User: How does this starting nanobody sit on its target, a dinitrogenase iron-molybdenum cofactor biosynthesis domain-containing protein from Bacteroidota?

Target: MMKKIAIPTDNNVSISDNFGKARWFKIISVEENHLETLDYIENKTHAYDPESRQSYEAIMSALKDCEVIITRNMGKGIQEELQSVNKKVIFTKEIQMDAAVDSFIRGSQTKK

Starting design: EVQLVESGGGLVQAGGSLRLSCVASGIPKKRYVMAWYRQPPGNERDWVATIIRDKGHEADSVKGRFTVSRDNAKNTLYLQMNSLEPEDTATYYCWDETNKIWGQGTLVTVSS

Structure prediction before any mutation:
Amino acid sequence: MMKKIAIPTDNNVSISDNFGKARWFKIISVEENHLETLDYIENKTHAYDPESRQSYEAIMSALKDCEVIITRNMGKGIQEELQSVNKKVIFTKEIQMDAAVDSFIRGSQTKK
Amino acid sequence: EVQLVESGGGLVQAGGSLRLSCVASGIPKKRYVMAWYRQPPGNERDWVATIIRDKGHEADSVKGRFTVSRDNAKNTLYLQMNSLEPEDTATYYCWDETNKIWGQGTLVTVSS
């Protein structure tokens, strides 16, 4: 089953330490062990208060088709918004994007 | 088949400049992200710079000295390297995120 995953990043190497202020959301799909990058969605609200309603709405619209978010940190408000529509938020201690994705693929059902 | 060919490496004195090129060939695909990595002798491959769509990001260790850019009409990624230091000695690799391929690398040697 293919899953669409969103990952916050500024540089496509590391995961942003502030989900709501990341410049980009990298969208990938994972099916079995097949990984494909689908898109990079610019987070035009990255300069706004990530806990504002405007930021929540922009982020929710940008990620509407994603089932999973992998992030280092996330504000409580946006986390609740995402979970209210059944999106899974996975917190990682990894800074490197490739390491976090590898850990997700190997764990497949890892919870935070 | 998609291929990446790097060029522009060589021997240069400390303080000098080089411009690396990476030409992509094969059946065209939309390329959102391309990057430069380098592998110093006896070390792991390290990230140098990434371009996401039209915006470049350079690693802190080279910021202000190196600039990534690209010419989409020529399918070419560039790395302008100024104020080179012996620590910049490495094989430089081009990475195409969309096609998940590496180039063969080009060696840069910076003499003191």

Advisor: It gathers around two aromatic residues on the target's strands, Trp24 and Tyr40, numbering each chain sequentially. Binder Tyr32, Val33 and Ile52 lie against Tyr40, while Ile52, Arg53 and Lys55 cover Trp24. Binder Trp47, Thr50 and His57 meet the target loop from Asp10 to Val13, and binder Glu97 forms a salt bridge with target Lys26. All structures and effects here are computed, not measured.

User: Could arginine in place of binder Tyr32 weaken the interaction?

Advisor: Yes, it is predicted to. Tyrosine rests against target Tyr40, and with arginine no reliable pose emerges. A charged side chain may suit that ring poorly.

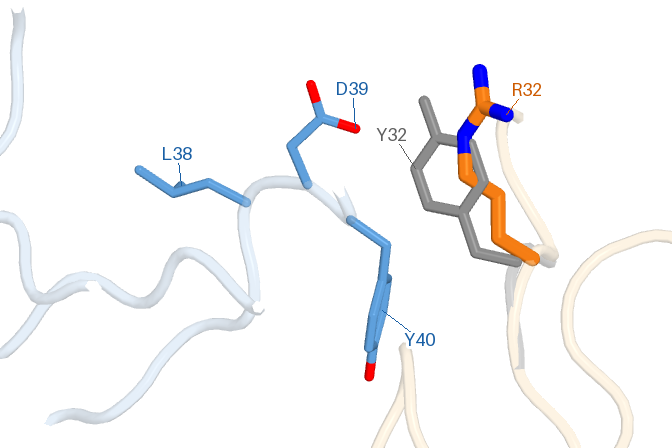
Arginine (orange) in place of Tyr32 (gray), overlaid on the earlier pose, with target Leu38, Asp39 and Tyr40 (blue). Only one of the repeated predictions is pictured each time, with dashes for its possible hydrogen bonds; only those that persist from model to model count as bonds in the text.

User: Would tryptophan in place of binder Val33 help or hurt?

Advisor: Hurt, by the prediction. Valine fits against target Asn12 and Tyr40, whereas tryptophan leaves the binder's placement uncertain, perhaps for lack of room.

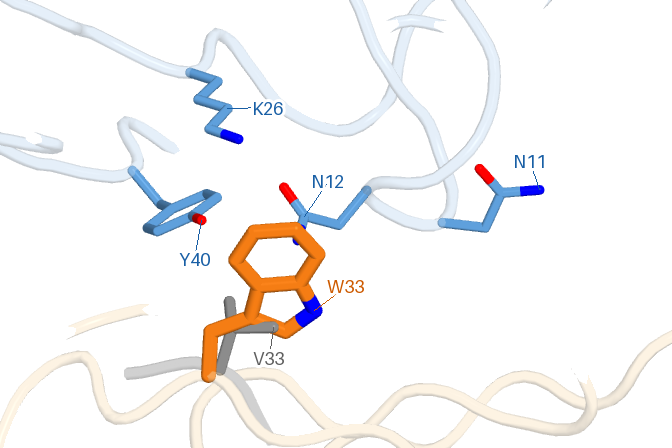
Tryptophan in place of Val33, overlaid on the earlier pose, with target Asn11, Asn12, Lys26 and Tyr40.

User: How does valine in place of binder Ile52 change affinity?

Advisor: It lowers predicted affinity. Isoleucine touches both Trp24 and Tyr40 of the target. Valine gives no dependable pose and, being one carbon smaller, may fail to span them.

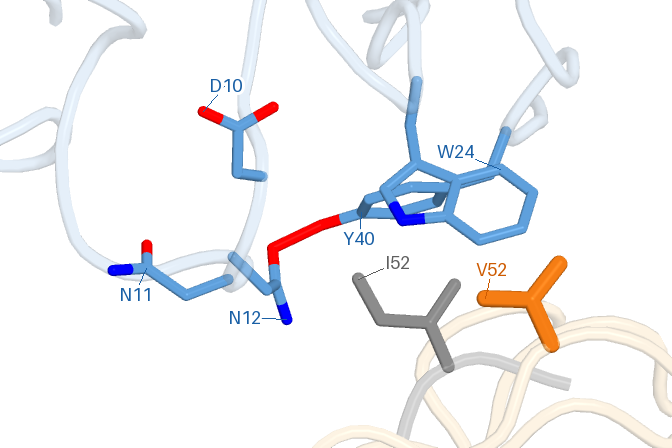
Valine in place of Ile52, with target Asp10, Asn11, Asn12, Trp24 and Tyr40.

User: Is isoleucine in place of binder Val33 a gain or a loss?

Advisor: A predicted loss. Valine's fit against target Asn12 and Tyr40 gives way to an uncertain pose, suggesting that even one extra carbon crowds this spot.

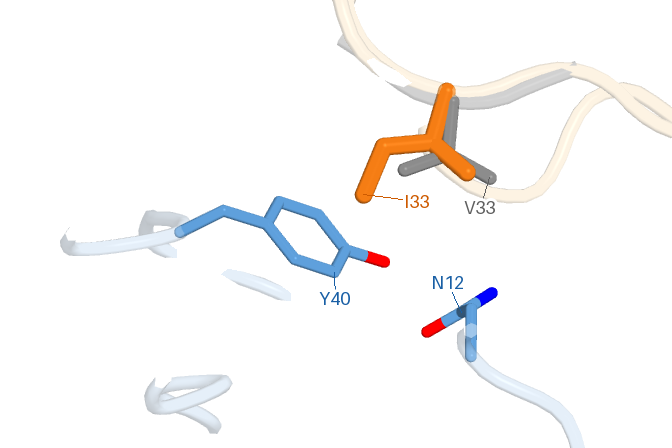
Isoleucine in place of Val33, overlaid on the earlier pose, with target Asn12 and Tyr40.

User: What is the expected effect of tyrosine in place of binder Arg53?

Advisor: It is expected to enhance binding, and this variant becomes the running best. Arginine touches target Trp24, pairs with Asp39 and hydrogen-bonds to the Tyr40 backbone. Tyrosine hydrogen-bonds to Asp39 and lies against both rings, which plausibly outweighs the lost salt bridge.

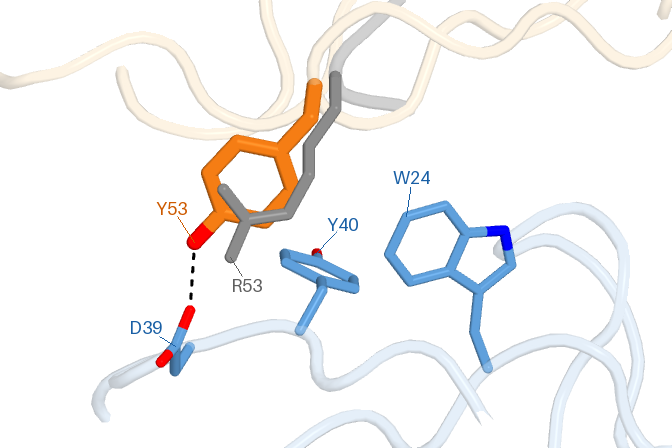
Tyrosine in place of Arg53, with target Trp24, Asp39 and Tyr40.

User: With histidine in place of binder Glu97, would the complex be more or less stable?

Advisor: Far less stable, as modelled. Glutamate pairs with target Lys26, and histidine yields no trustworthy pose. Being mostly neutral, it presumably cannot replace that attraction.

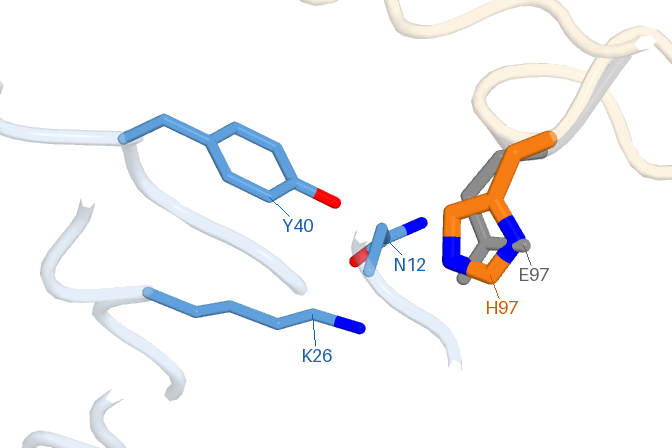
Histidine in place of Glu97, with target Asn12, Lys26 and Tyr40.

User: Could isoleucine in place of binder Tyr32 weaken the interaction?

Advisor: Unlikely; it is predicted to strengthen it, and the mutation is kept. Both residues touch target Tyr40, so the contacts do not explain the gain. A compact hydrophobic side chain may simply fit better.

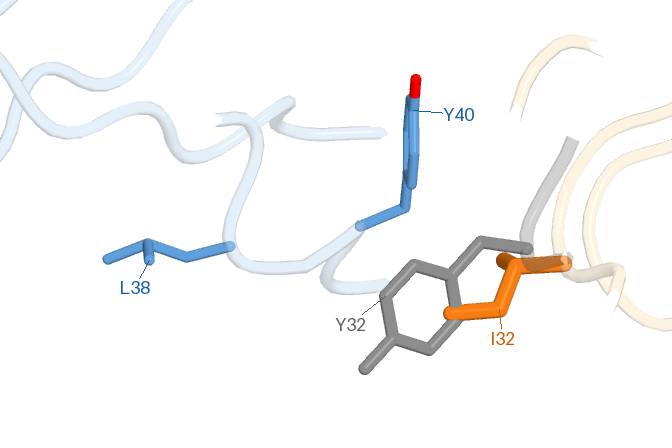
Isoleucine in place of Tyr32, with target Leu38 and Tyr40.

User: Would leucine in place of binder Ile52, together with serine in place of His57, help or hurt?

Advisor: Hurt greatly, by the prediction. In the running best, isoleucine bridges target Trp24 and Tyr40, and histidine touches target Asn11. The variant has no convincing pose, and this round cannot separate the two mutations.

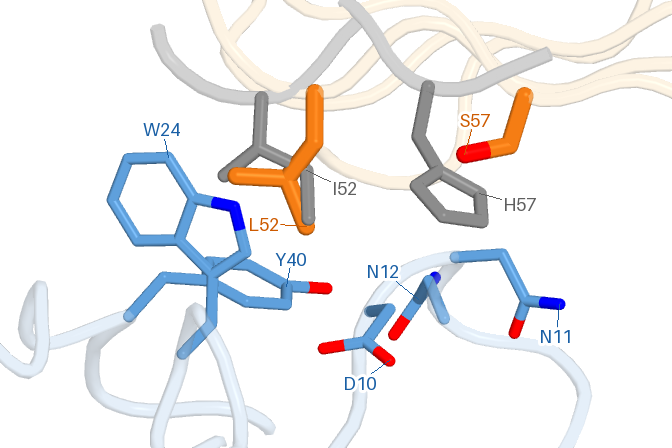
Leucine in place of Ile52 and serine in place of His57, with target Asp10, Asn11, Asn12, Trp24 and Tyr40.

User: How does methionine in place of binder Thr98 change affinity?

Advisor: It raises predicted affinity and joins the running best. Threonine makes no consistent contact, while the longer, flexible methionine reaches target Thr37, probably widening the interface.

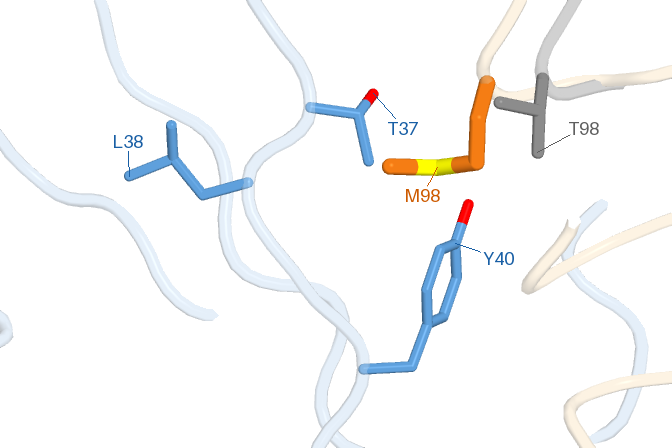
Methionine in place of Thr98, with target Thr37, Leu38 and Tyr40.

User: On this running best, is histidine in place of binder Glu97 a gain or a loss?

Advisor: A predicted loss. Glutamate here hydrogen-bonds to target Asn12 and forms the salt bridge with Lys26. Histidine offers only a hydrogen bond to Lys26, again suggesting that the negative charge matters.

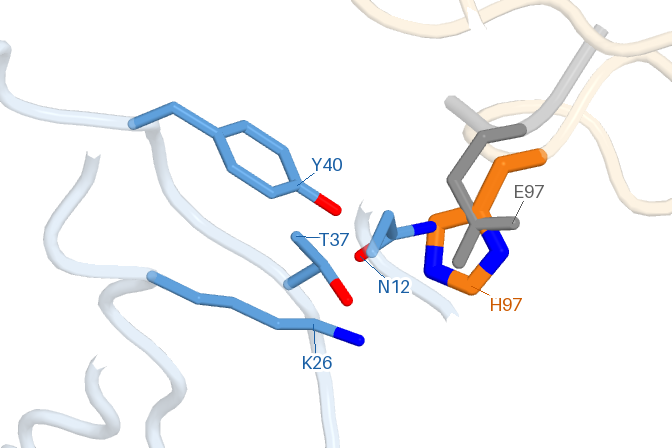
Histidine in place of Glu97, with target Asn12, Lys26, Thr37 and Tyr40.

User: What is the expected effect of alanine in place of binder Val33, with leucine in place of Met34?

Advisor: They are expected to enhance binding, and both are carried forward. Alanine keeps valine's contact with target Tyr40 but drops Asn12, while neither residue at binder position 34 steadily touches the target. Elsewhere, binder Glu97 gains packing and a hydrogen bond with target Thr37, and binder Met98 reaches target Leu38. A smaller side chain may let the binder settle closer, but neither mutation can be credited alone.

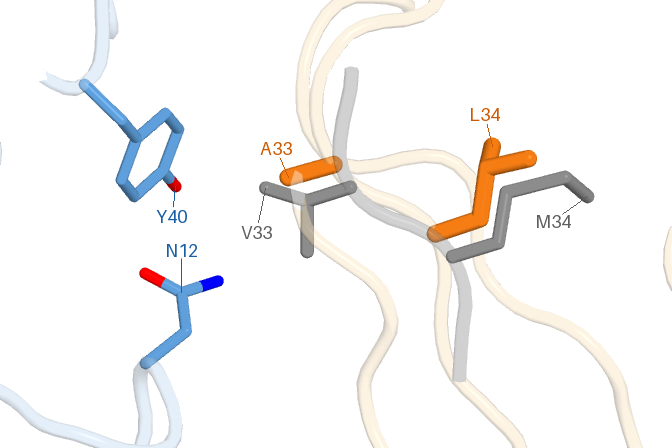
Alanine in place of Val33 and leucine in place of Met34, with target Asn12 and Tyr40.

User: With tyrosine in place of binder Ile52, would the complex be more or less stable?

Advisor: Much less stable, as modelled. Isoleucine nestles against target Trp24 and Tyr40, but the tyrosine variant cannot be placed reliably. Since valine also loses, this site seems to need a particular shape.

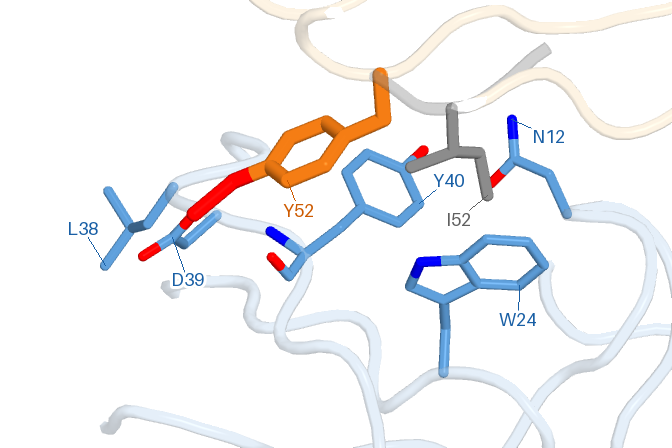
Tyrosine in place of Ile52, with target Asn12, Trp24, Leu38, Asp39 and Tyr40.

User: Could arginine in place of binder Thr50 weaken the interaction?

Advisor: Yes, the predicted weakening is large. Threonine touches target Asn11 and hydrogen-bonds to its backbone. Arginine instead bonds to the backbone of target Asn12 and touches Asn12 and Val13. Binder Ile52 also picks up Asn12, but binder Glu97 loses its hold on target Thr37, so the long side chain may shift the whole fit.

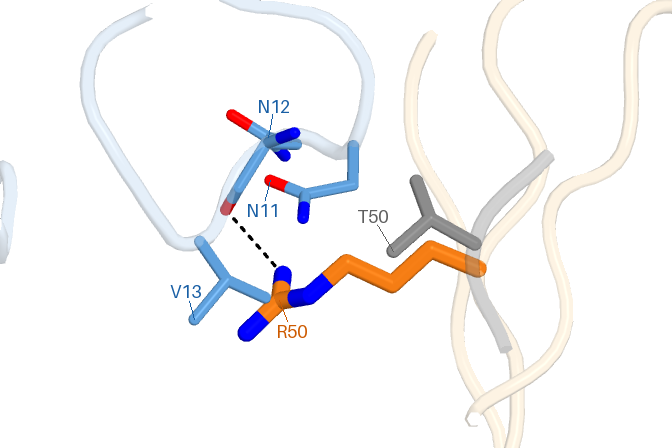
Arginine in place of Thr50, with target Asn11, Asn12 and Val13.

User: Would asparagine in place of binder Tyr53 help or hurt?

Advisor: It is predicted to hurt. Asparagine still touches target Trp24 but loses Tyr40 and the hydrogen bond to Asp39, and binder Ile32 loses a contact with Asp39 too. It is probably too short to do the ring's work.

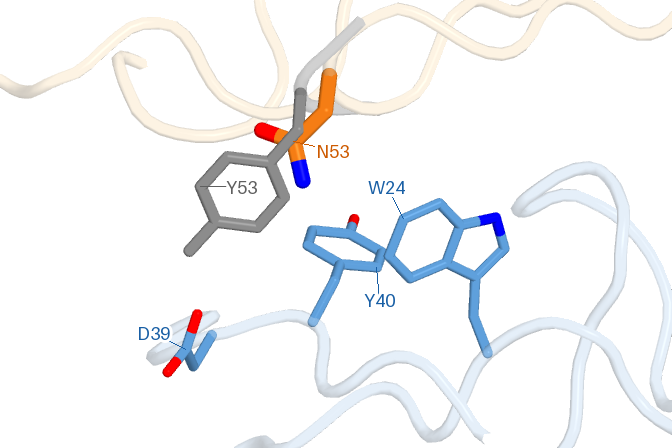
Asparagine in place of Tyr53, with target Trp24, Asp39 and Tyr40.

User: How does isoleucine in place of binder Lys55 change affinity?

Advisor: Predicted affinity is about unchanged, so lysine stays. Both touch target Trp24, and removing the positive charge near target Arg23 brings no evident benefit.

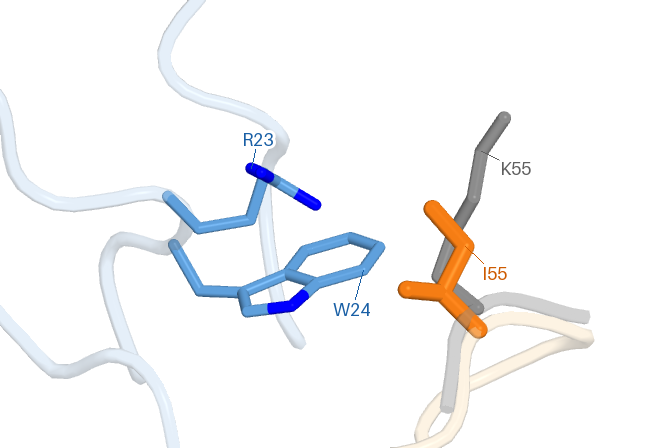
Isoleucine in place of Lys55, with target Arg23 and Trp24.

User: Is aspartate in place of binder Tyr53, with tyrosine in place of Lys100, a gain or a loss?

Advisor: A large predicted loss. Aspartate keeps target Trp24 and pairs with Arg23, but gives up Tyr40 and Asp39. Binder Lys100 only grazes target Thr37, and its replacement makes no lasting contact. Binder Ile52 and Met98 gain target Asn12 and Tyr40 respectively, while binder Lys55 leaves Trp24. Losing the ring at 53 is a plausible cause, though this round does not isolate it.

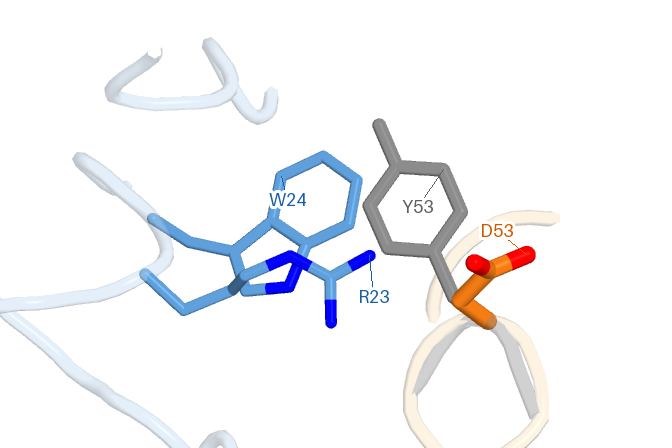
Aspartate in place of Tyr53, with the old binder overlaid on the new pose, beside target Arg23 and Trp24.

User: What is the expected effect of glutamate in place of binder Lys55?

Advisor: Essentially none is expected, and the running best stands. Glutamate keeps the contact with target Trp24 and turns the like-charge encounter with Arg23 into a salt bridge. The contacts do not explain why that brings no gain.

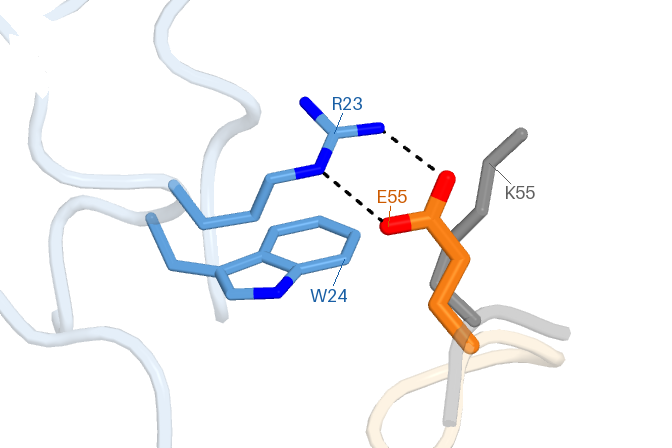
Glutamate in place of Lys55, with target Arg23 and Trp24.

User: Which design is best overall?

Advisor: The one carrying Ile32, Ala33, Leu34, Tyr53 and Met98. It is predicted to bind far better than the start, with a confidently modelled interface.

Final design: EVQLVESGGGLVQAGGSLRLSCVASGIPKKRIALAWYRQPPGNERDWVATIIYDKGHEADSVKGRFTVSRDNAKNTLYLQMNSLEPEDTATYYCWDEMNKIWGQGTLVTVSS

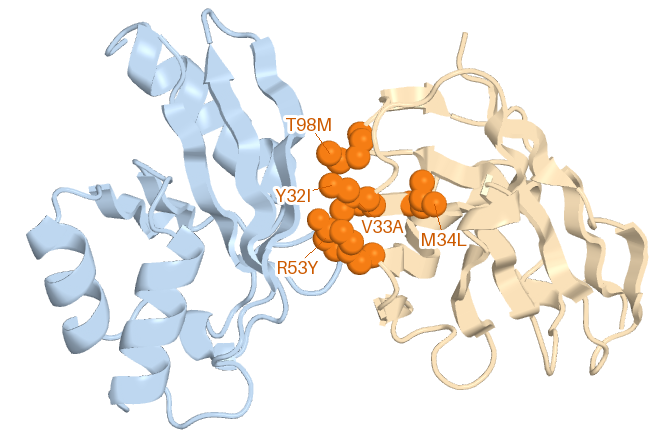
The final complex, with the target pale blue, the binder pale orange and the changed side chains as orange spheres.

User: What does this target want from a binder?

Advisor: The predictions favor closely fitted packing around target Trp24 and Tyr40. On the binder, that means isoleucine at 52, a compact hydrophobic residue at 32, and a ring at 53 that can also hydrogen-bond to target Asp39. Small alanine at 33 is favored in company with leucine at 34.

Around that core, they favor binder Thr50 against the backbone of target Asn11, a negative charge at binder position 97 facing target Lys26, and binder Met98 reaching target Thr37 and Leu38. Binder position 55 tolerates positive, negative and hydrophobic side chains.

On the binder, the predictions argue against arginine at 32 or 50, anything larger than valine at 33, resizing Ile52, short polar residues at 53, and giving up the charge of Glu97.